The target was a polymer-forming cytoskeletal protein from Fusobacterium.

Target sequence: MAVFSRNDKATDTNFSGKEITNIASESEVKGDFKIAGNLQVDGKVSGKIYCNSEVVLSKTSVCDGSIIARKITVQGKYTGHLEADYIELIDNCVVSGEIISNRILMKEGVIFEGTSKHREAFLPDKNIILEIEKKK

Starting nanobody, numbered sequentially: QVQLQESGGGLVQPGGSLRLSCTASESLDMIAYAGWYRQISGKERELVARIFIIGGDTDYSDSVKGRFTITRDNTKNTVYLQMNSLKRGDTAVYYCNALEEGPDPFEGIWGQGTQVTVSS

Computed backbone of the complex, before any changes:
């Protein structure tokens, strides 16, 4: 089992939006999820996820429905609607459906079937920052 | 289907204030987030402010941080944009936008726009 880091120096007021909700790999849940903070899904979720921060669909996840968040990382299998400022498809994930985002990163080996539409982001473009630092 | 009605635009002097309102035809509990975009003449529509209905977190563009505040009133199904310390560069048509909860809304719902003019 992974060891969770203790947040030794943070207060609840400084990191309340960074708390992590976790759906374990043995879990299968259906419904509407409204999450204030980060969400990690290791199991099966069917339904609507509204998250005001980051969602990680880990390698063991199998999800379907819709997800709206600030950032979505997919490592497992997903079917449906994804909308965020930043979407990363990594670790040979399989995604089918529609993506709406400012920026998509797709690593080698991922499978995506569907459509992608662009929209403006609220978050800073981290890739531009990295490119500036790299050029030095 | 949620519909959005905007109000509160007008003519104001530099340094002045305006409050924009966006009233939804249904409860805000069906909205994932709501926000304000603006279109400055000759430019593309740009993001101004956003509020996530769950948790109430807000985002602002750098050009308006510290001057504009987005808030909501669920009892009136209304999202507000308080605009303070207005500058001539804030002159634009301001649009309310909302993303409805559901499997199918991909582009969200737009209001008709309200003109804000900052001029002496």
């Amino acid at each position: 089992m992974a060891v969770f880091s203790r947040n030794d120096k943070a207060t609840d007021t400084n990191f309340s939006g960074k708390e992590i909700t976790n759906i374990a790999s043995e879990s299968e849940v259906k419904g509407d999820f409204k999450i204030a903070g980060n969400l990690q899904v290791d199991g099966k979720v069917s339904g609507k996820i509204y998250c005001n921060s980051e969602v990680v669909l880990s390698k063991t996840s199998v999800c379907d429905g819709s997800i709206i968040a600030r950032k979505i990382t997919v490592q497992g299998k997903y079917t449906g609607h994804l909308e965020a400022d930043y979407i990363e498809l990594i670790d040979n994930c399989v995604v089918s459906g529609e993506i709406i985002s400012n920026r998509i990163l797709m690593k080698e080996g991922v499978i995506f079937e569907g459509t992608s539409k662009h929209r403006e982001a609220f978050l800073p473009d981290k890739n531009i920052i990295l490119e500036i630092e790299k050029k030095k | 289907q949620v519909q959005l009605q905007e109000s509160g635009g007008g003519l104001v002097q530099p340094g002045g204030s305006l409050r924009l309102s966006c009233t939804a035809s249904e409860s805000l509990d069906m909205i994932a987030y709501a926000g304000w975009y603006r279109q400055i003449s000759g430019k593309e529509r740009e993001l101004v402010a956003r509020i996530f209905i769950i948790g109430g977190d807000t985002d602002y563009s750098d050009s308006v941080k510290g001057r504009f505040t987005i808030t909501r009133d669920n009892t009136k199904n209304t999202v507000y944009l308080q605009m303070n310390s207005l500058k001539r560069g804030d002159t634009a048509v301001y649009y309310c936008n909302a993303l409805e909860e559901g499997p199918d809304p991909f582009e969200g719902i737009w209001g008709q726009g309200t003109q804000v003019t900052v001029s002496s």

Every structure and outcome here was predicted by computer, and no binding was measured.

The first design combined R50K, D59S and F106L. The binder's R50 and D59 lay against target F122, with D59 also salt-bridged to R70, while its F106 touched target H81 and I100. The changes were predicted to weaken binding. No reliable pose emerged, and no single change could be blamed.

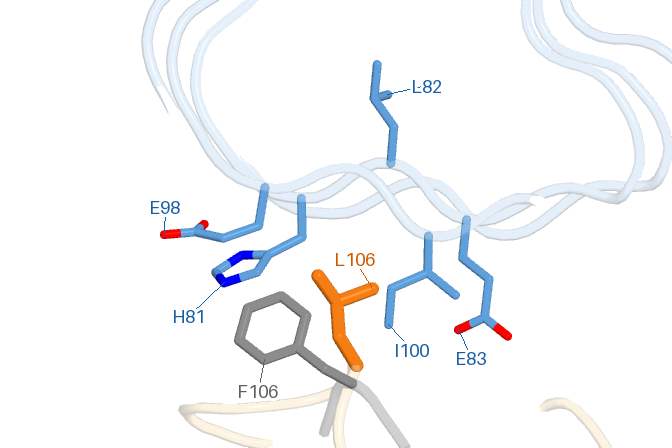
F106L near target H81, E83 and I100, with the old side chain gray, the new one orange and target residues blue. Here and below, any dashes link polar atoms that lie close in one sampled model; the text counts only contacts that most of the models share.

Next came Y33W, F52G and D57S. Originally, Y33 rested on target I68, while F52 touched target N52 and D57 hydrogen-bonded to it. This design came out behind the start in the prediction. Its placement was uncertain, perhaps because the smaller side chains left N52 poorly held.

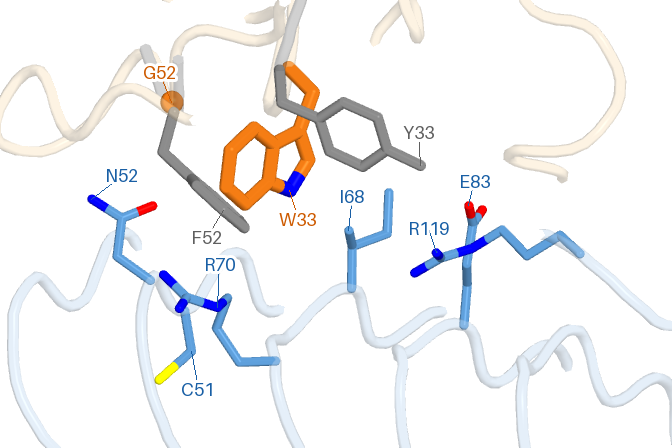
Y33W and F52G beside target N52, I68 and R70.

R50W and F106I altered the residues touching target F122 and the H81/I100 patch, respectively. The pair was predicted to bind more weakly. It had no clear docking position, suggesting that hydrophobic character alone was insufficient at one or both sites.

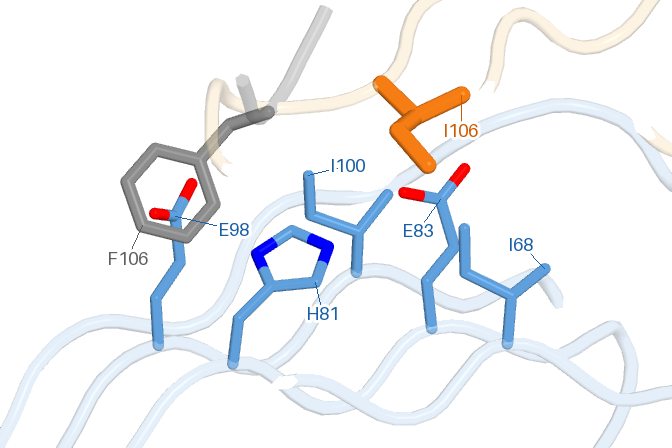
F106I with target I68, H81 and I100.

R50L, alone, removed a CDR2 arginine that touched target F122 but sat near the similarly charged R119. Predicted binding weakened, and the complex could not be placed with confidence. Any relief from repulsion apparently failed to make up for losing arginine.

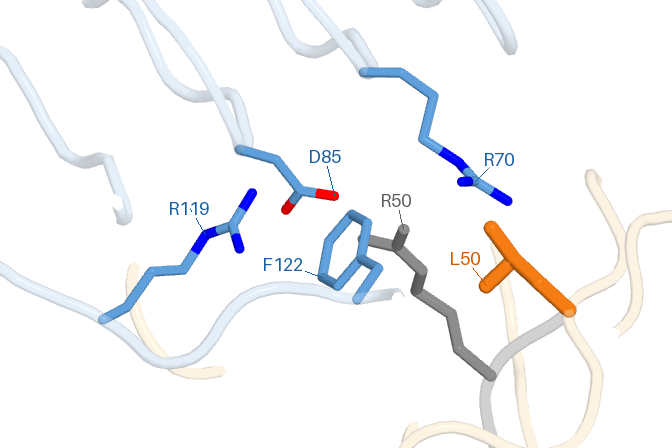
R50L among target R70, D85, R119 and F122.

D57Y replaced the CDR2 aspartate that hydrogen-bonded to target N52. The design fell behind in the prediction, without a dependable pose. A bulky ring may be a poor substitute for a small polar partner there.

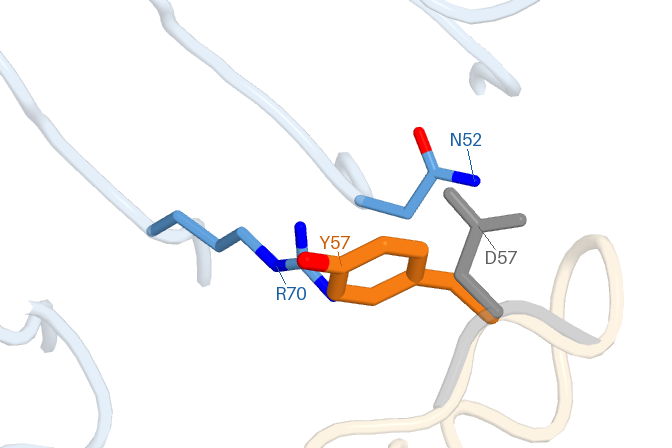
D57Y overlaid on the earlier pose, near target N52 and R70.

R50K kept the positive charge beside target F122 and R119 while changing its shape. It was predicted to weaken binding and left the interface unresolved. With leucine also unfavorable, arginine's flat, hydrogen-bonding guanidinium group seemed to matter beyond its charge.

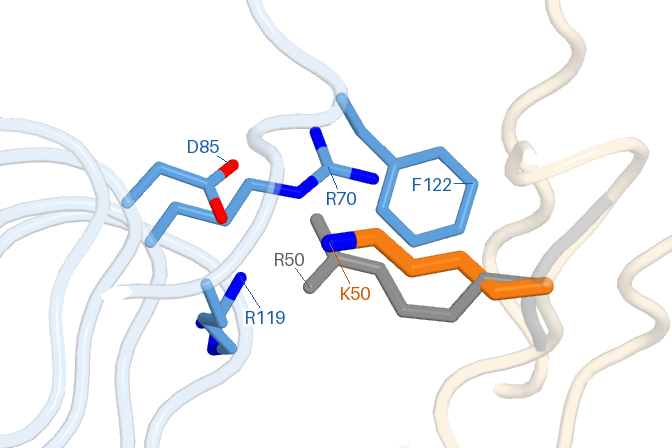
R50K overlaid on the earlier pose, near target D85, R119 and F122.

In CDR3, E101F and F106L replaced a glutamate salt-bridged to target K34 and the ring touching target H81 and I100. Together they came out behind in the prediction. No trustworthy contacts emerged; losing either the charge pair or the ring could have been responsible.

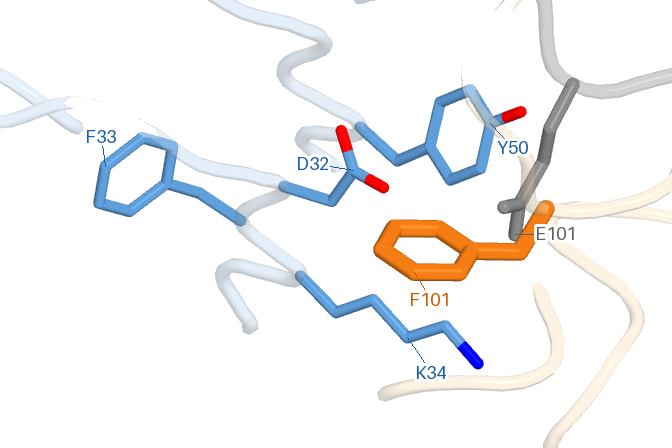
E101F beside target F33, K34 and Y50.

L99T changed a CDR3 leucine that only grazed target I68. This design was predicted to bind more weakly and had no settled pose. So faint an original contact did not explain the loss.

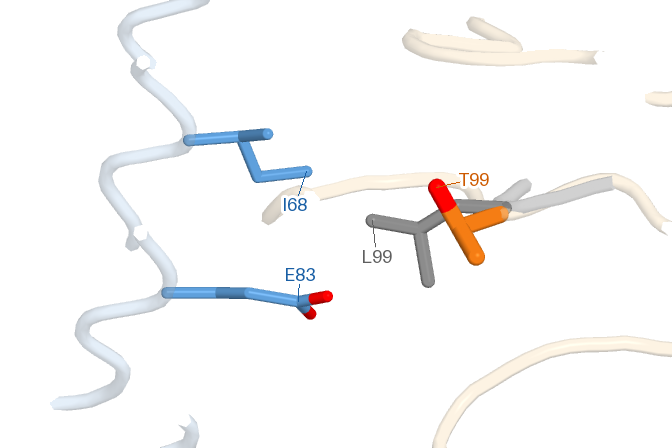
L99T overlaid on the earlier pose, near target I68 and E83.

F52D put a carboxylate in place of the CDR2 ring lying against target N52. Predicted binding was weaker, so the start remained the working design. The variant's placement was unreliable, possibly because aspartate could not supply the ring's packing surface.

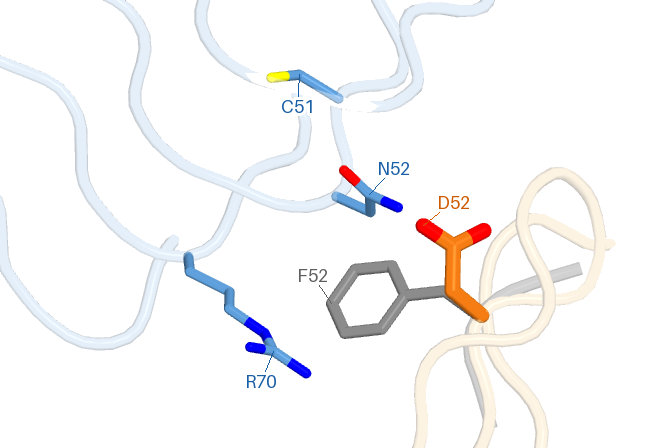
F52D overlaid on the earlier pose, near target C51, N52 and R70.

I54Y enlarged a CDR2 residue that touched target K34. The change was predicted to strengthen binding and entered the working design. Tyrosine lay across target K34, I35 and A36 and made a backbone hydrogen bond with N52. Its broad ring probably covered surface that isoleucine could not reach.

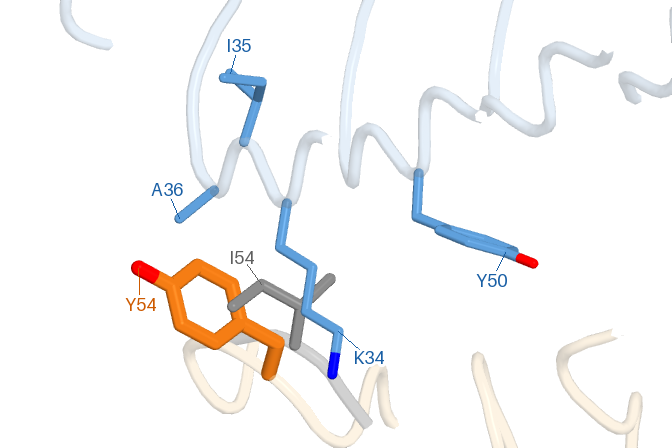
I54Y alongside target K34, I35 and A36.

On that background, D29Y replaced a CDR1 aspartate that now just brushed target K34. The design came out far behind in the prediction and was dropped. With no credible pose, the cause was unclear, though the loop as it then stood may have accommodated tyrosine poorly.

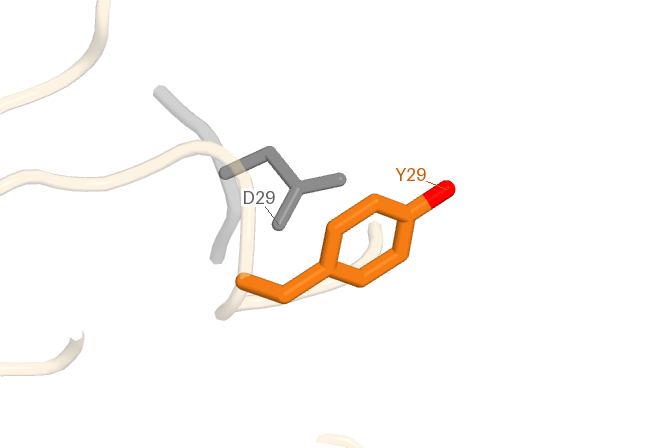
D29Y, with no target residue close enough to be drawn.

M30D, A32P and G108N arrived together. A32 touched target Y50, while M30 and G108 had no lasting target contacts. Predicted to bind more tightly, this became the working design. D30 formed a salt bridge with target K34, P32 touched target Y50 and I68, and N108 made no steady contact. The binder's E101 switched its salt bridge from target K34 to K48, and its D29 regained a backbone hydrogen bond with K34, although E101 and G102 lost their contacts with target Y50. The added charge pair and a proline-stiffened CDR1 may have helped, but neither change was tested alone.

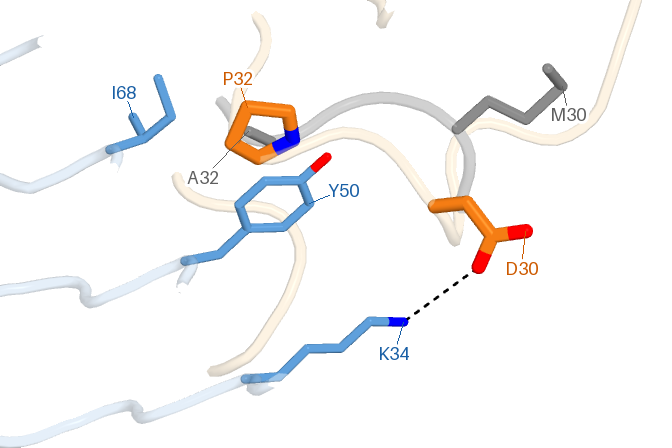
A32P and M30D near target K34, Y50 and I68.

D29Y then returned alongside F106Y. D29 had its backbone hydrogen bond with target K34, and F106 now sat among target Y50, S66, I68 and H81. The pair came out ahead in the prediction, and both were kept. Y106 preserved that packing and added hydrogen bonds to target Y50 and S66, suggesting that a hydroxyl suited this partly polar patch. Y29 retained the backbone bond and leaned against K34, while binder D30 lost its salt bridge. Either the remodelled CDR1 now accepted tyrosine, or F106Y outweighed its cost.

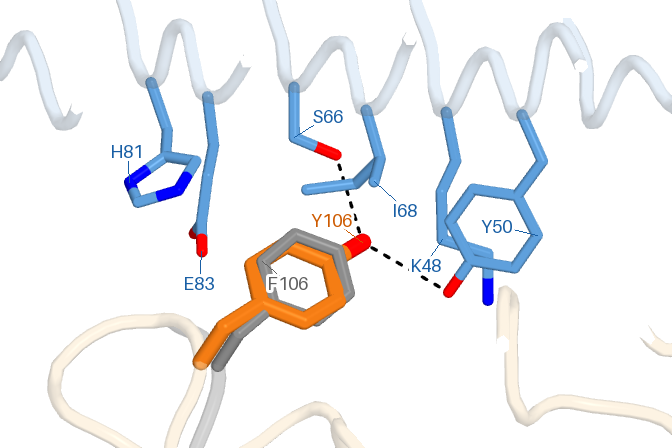
F106Y among target Y50, S66, I68 and H81.

L99K introduced a charge at a leucine now resting on target I68. Predicted binding was essentially unchanged, and the working design kept leucine. Lysine still touched I68 and reached target E83 in a salt bridge. Other contacts came and went, and losses such as the hydrogen bond from binder Y106 to target Y50 may have offset the gains. Unlike threonine, lysine perhaps had enough hydrocarbon length to stand in for leucine.

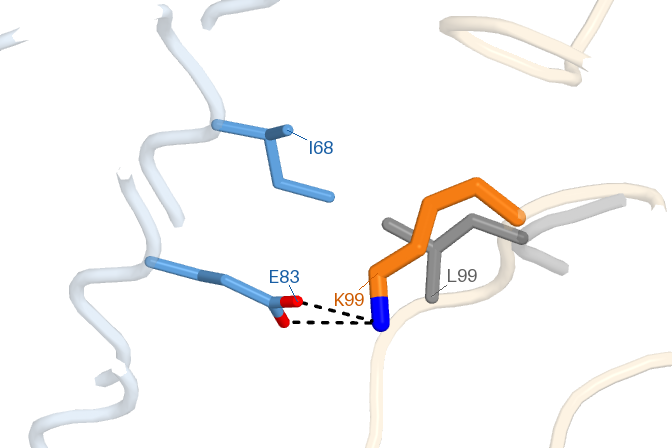
L99K beside target I68 and E83.

Another design combined Y54D, D59L and Y106Q. Y54 covered target K34 through A36, D59 paired with target R70 and touched F122, and Y106 occupied the patch around target S66. The trio was predicted to weaken binding sharply and was set aside. No convincing complex remained, plausibly because aromatic packing and a charge pair disappeared together.

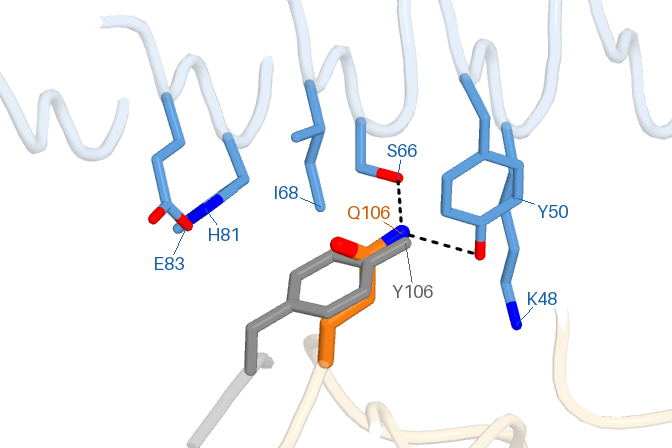
Y106Q near target Y50, S66, I68 and H81.

D30A trimmed the CDR1 aspartate that had a backbone hydrogen bond with target Y50. The design was predicted to bind much more weakly, so aspartate stayed. The variant could not be docked reliably, and the backbone contact alone hardly explained that. Aspartate may have supported the remodelled loop or complemented the nearby target lysines.

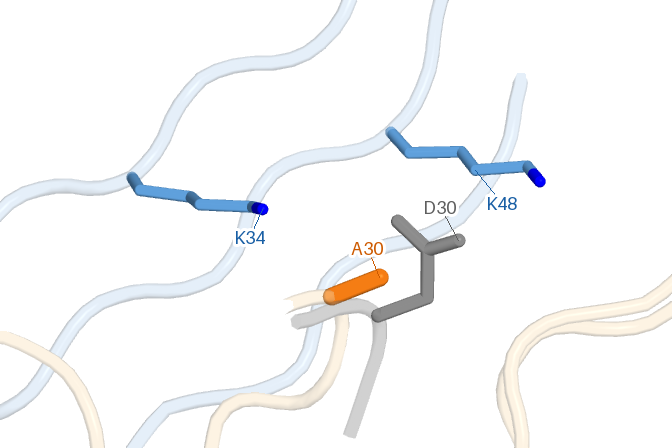
D30A with target K34 and K48.

E100V replaced a CDR3 glutamate that had no persistent target contact. It came out ahead in the prediction and was kept. Valine made no steady contact either, but binder D30 recovered its salt bridge to target K34, and Y29 gained a hydrogen bond to that lysine. In the framework, L47 reached target A121 while Y37 lost touch with target F122. The benefit was presumably indirect, perhaps through loop shape.

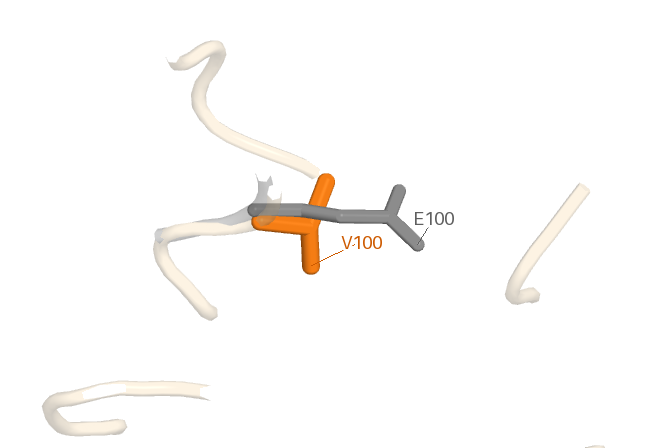
E100V, with no target residue near enough to be shown.

That design was the best overall, far ahead of the start in the prediction and with a confidently modelled interface. It carried D29Y, M30D, A32P, I54Y, E100V, F106Y and G108N.

Final sequence: QVQLQESGGGLVQPGGSLRLSCTASESLYDIPYAGWYRQISGKERELVARIFIYGGDTDYSDSVKGRFTITRDNTKNTVYLQMNSLKRGDTAVYYCNALVEGPDPYENIWGQGTQVTVSS

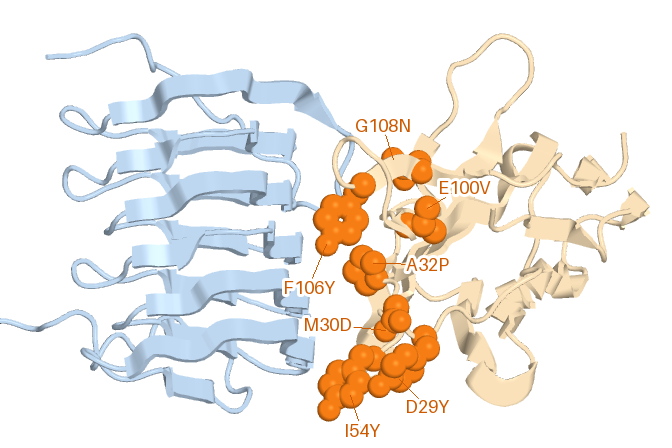
The whole final complex, with the target pale blue, the binder pale orange and side chains that differ from the start as orange spheres.

For this target, the predictions favored aromatic packing supported by acidic side chains. Tyrosine suited binder position 54, across target K34 to A36, and position 106, where it could pack and hydrogen-bond at target Y50 and S66. The binder's D30, D57, D59 and E101 paired with target K34, K18, R70 and K48, respectively. Its P32, Y33 and L99 covered target I68, and its F52 lay against target N52 and R70. Binder position 50 favored arginine, which ultimately touched target F122 and formed a salt bridge with D85 despite the positive charges nearby.

The predictions argued against replacing the binder's R50, even with lysine, and against aspartate at 52, tyrosine at 57, threonine at 99 or alanine at 30. Tyrosine at 29 was favorable only in the company of other changes. Every design lacking an aromatic ring at 106 also fell behind, and although each carried other changes, keeping that ring looked the safer choice.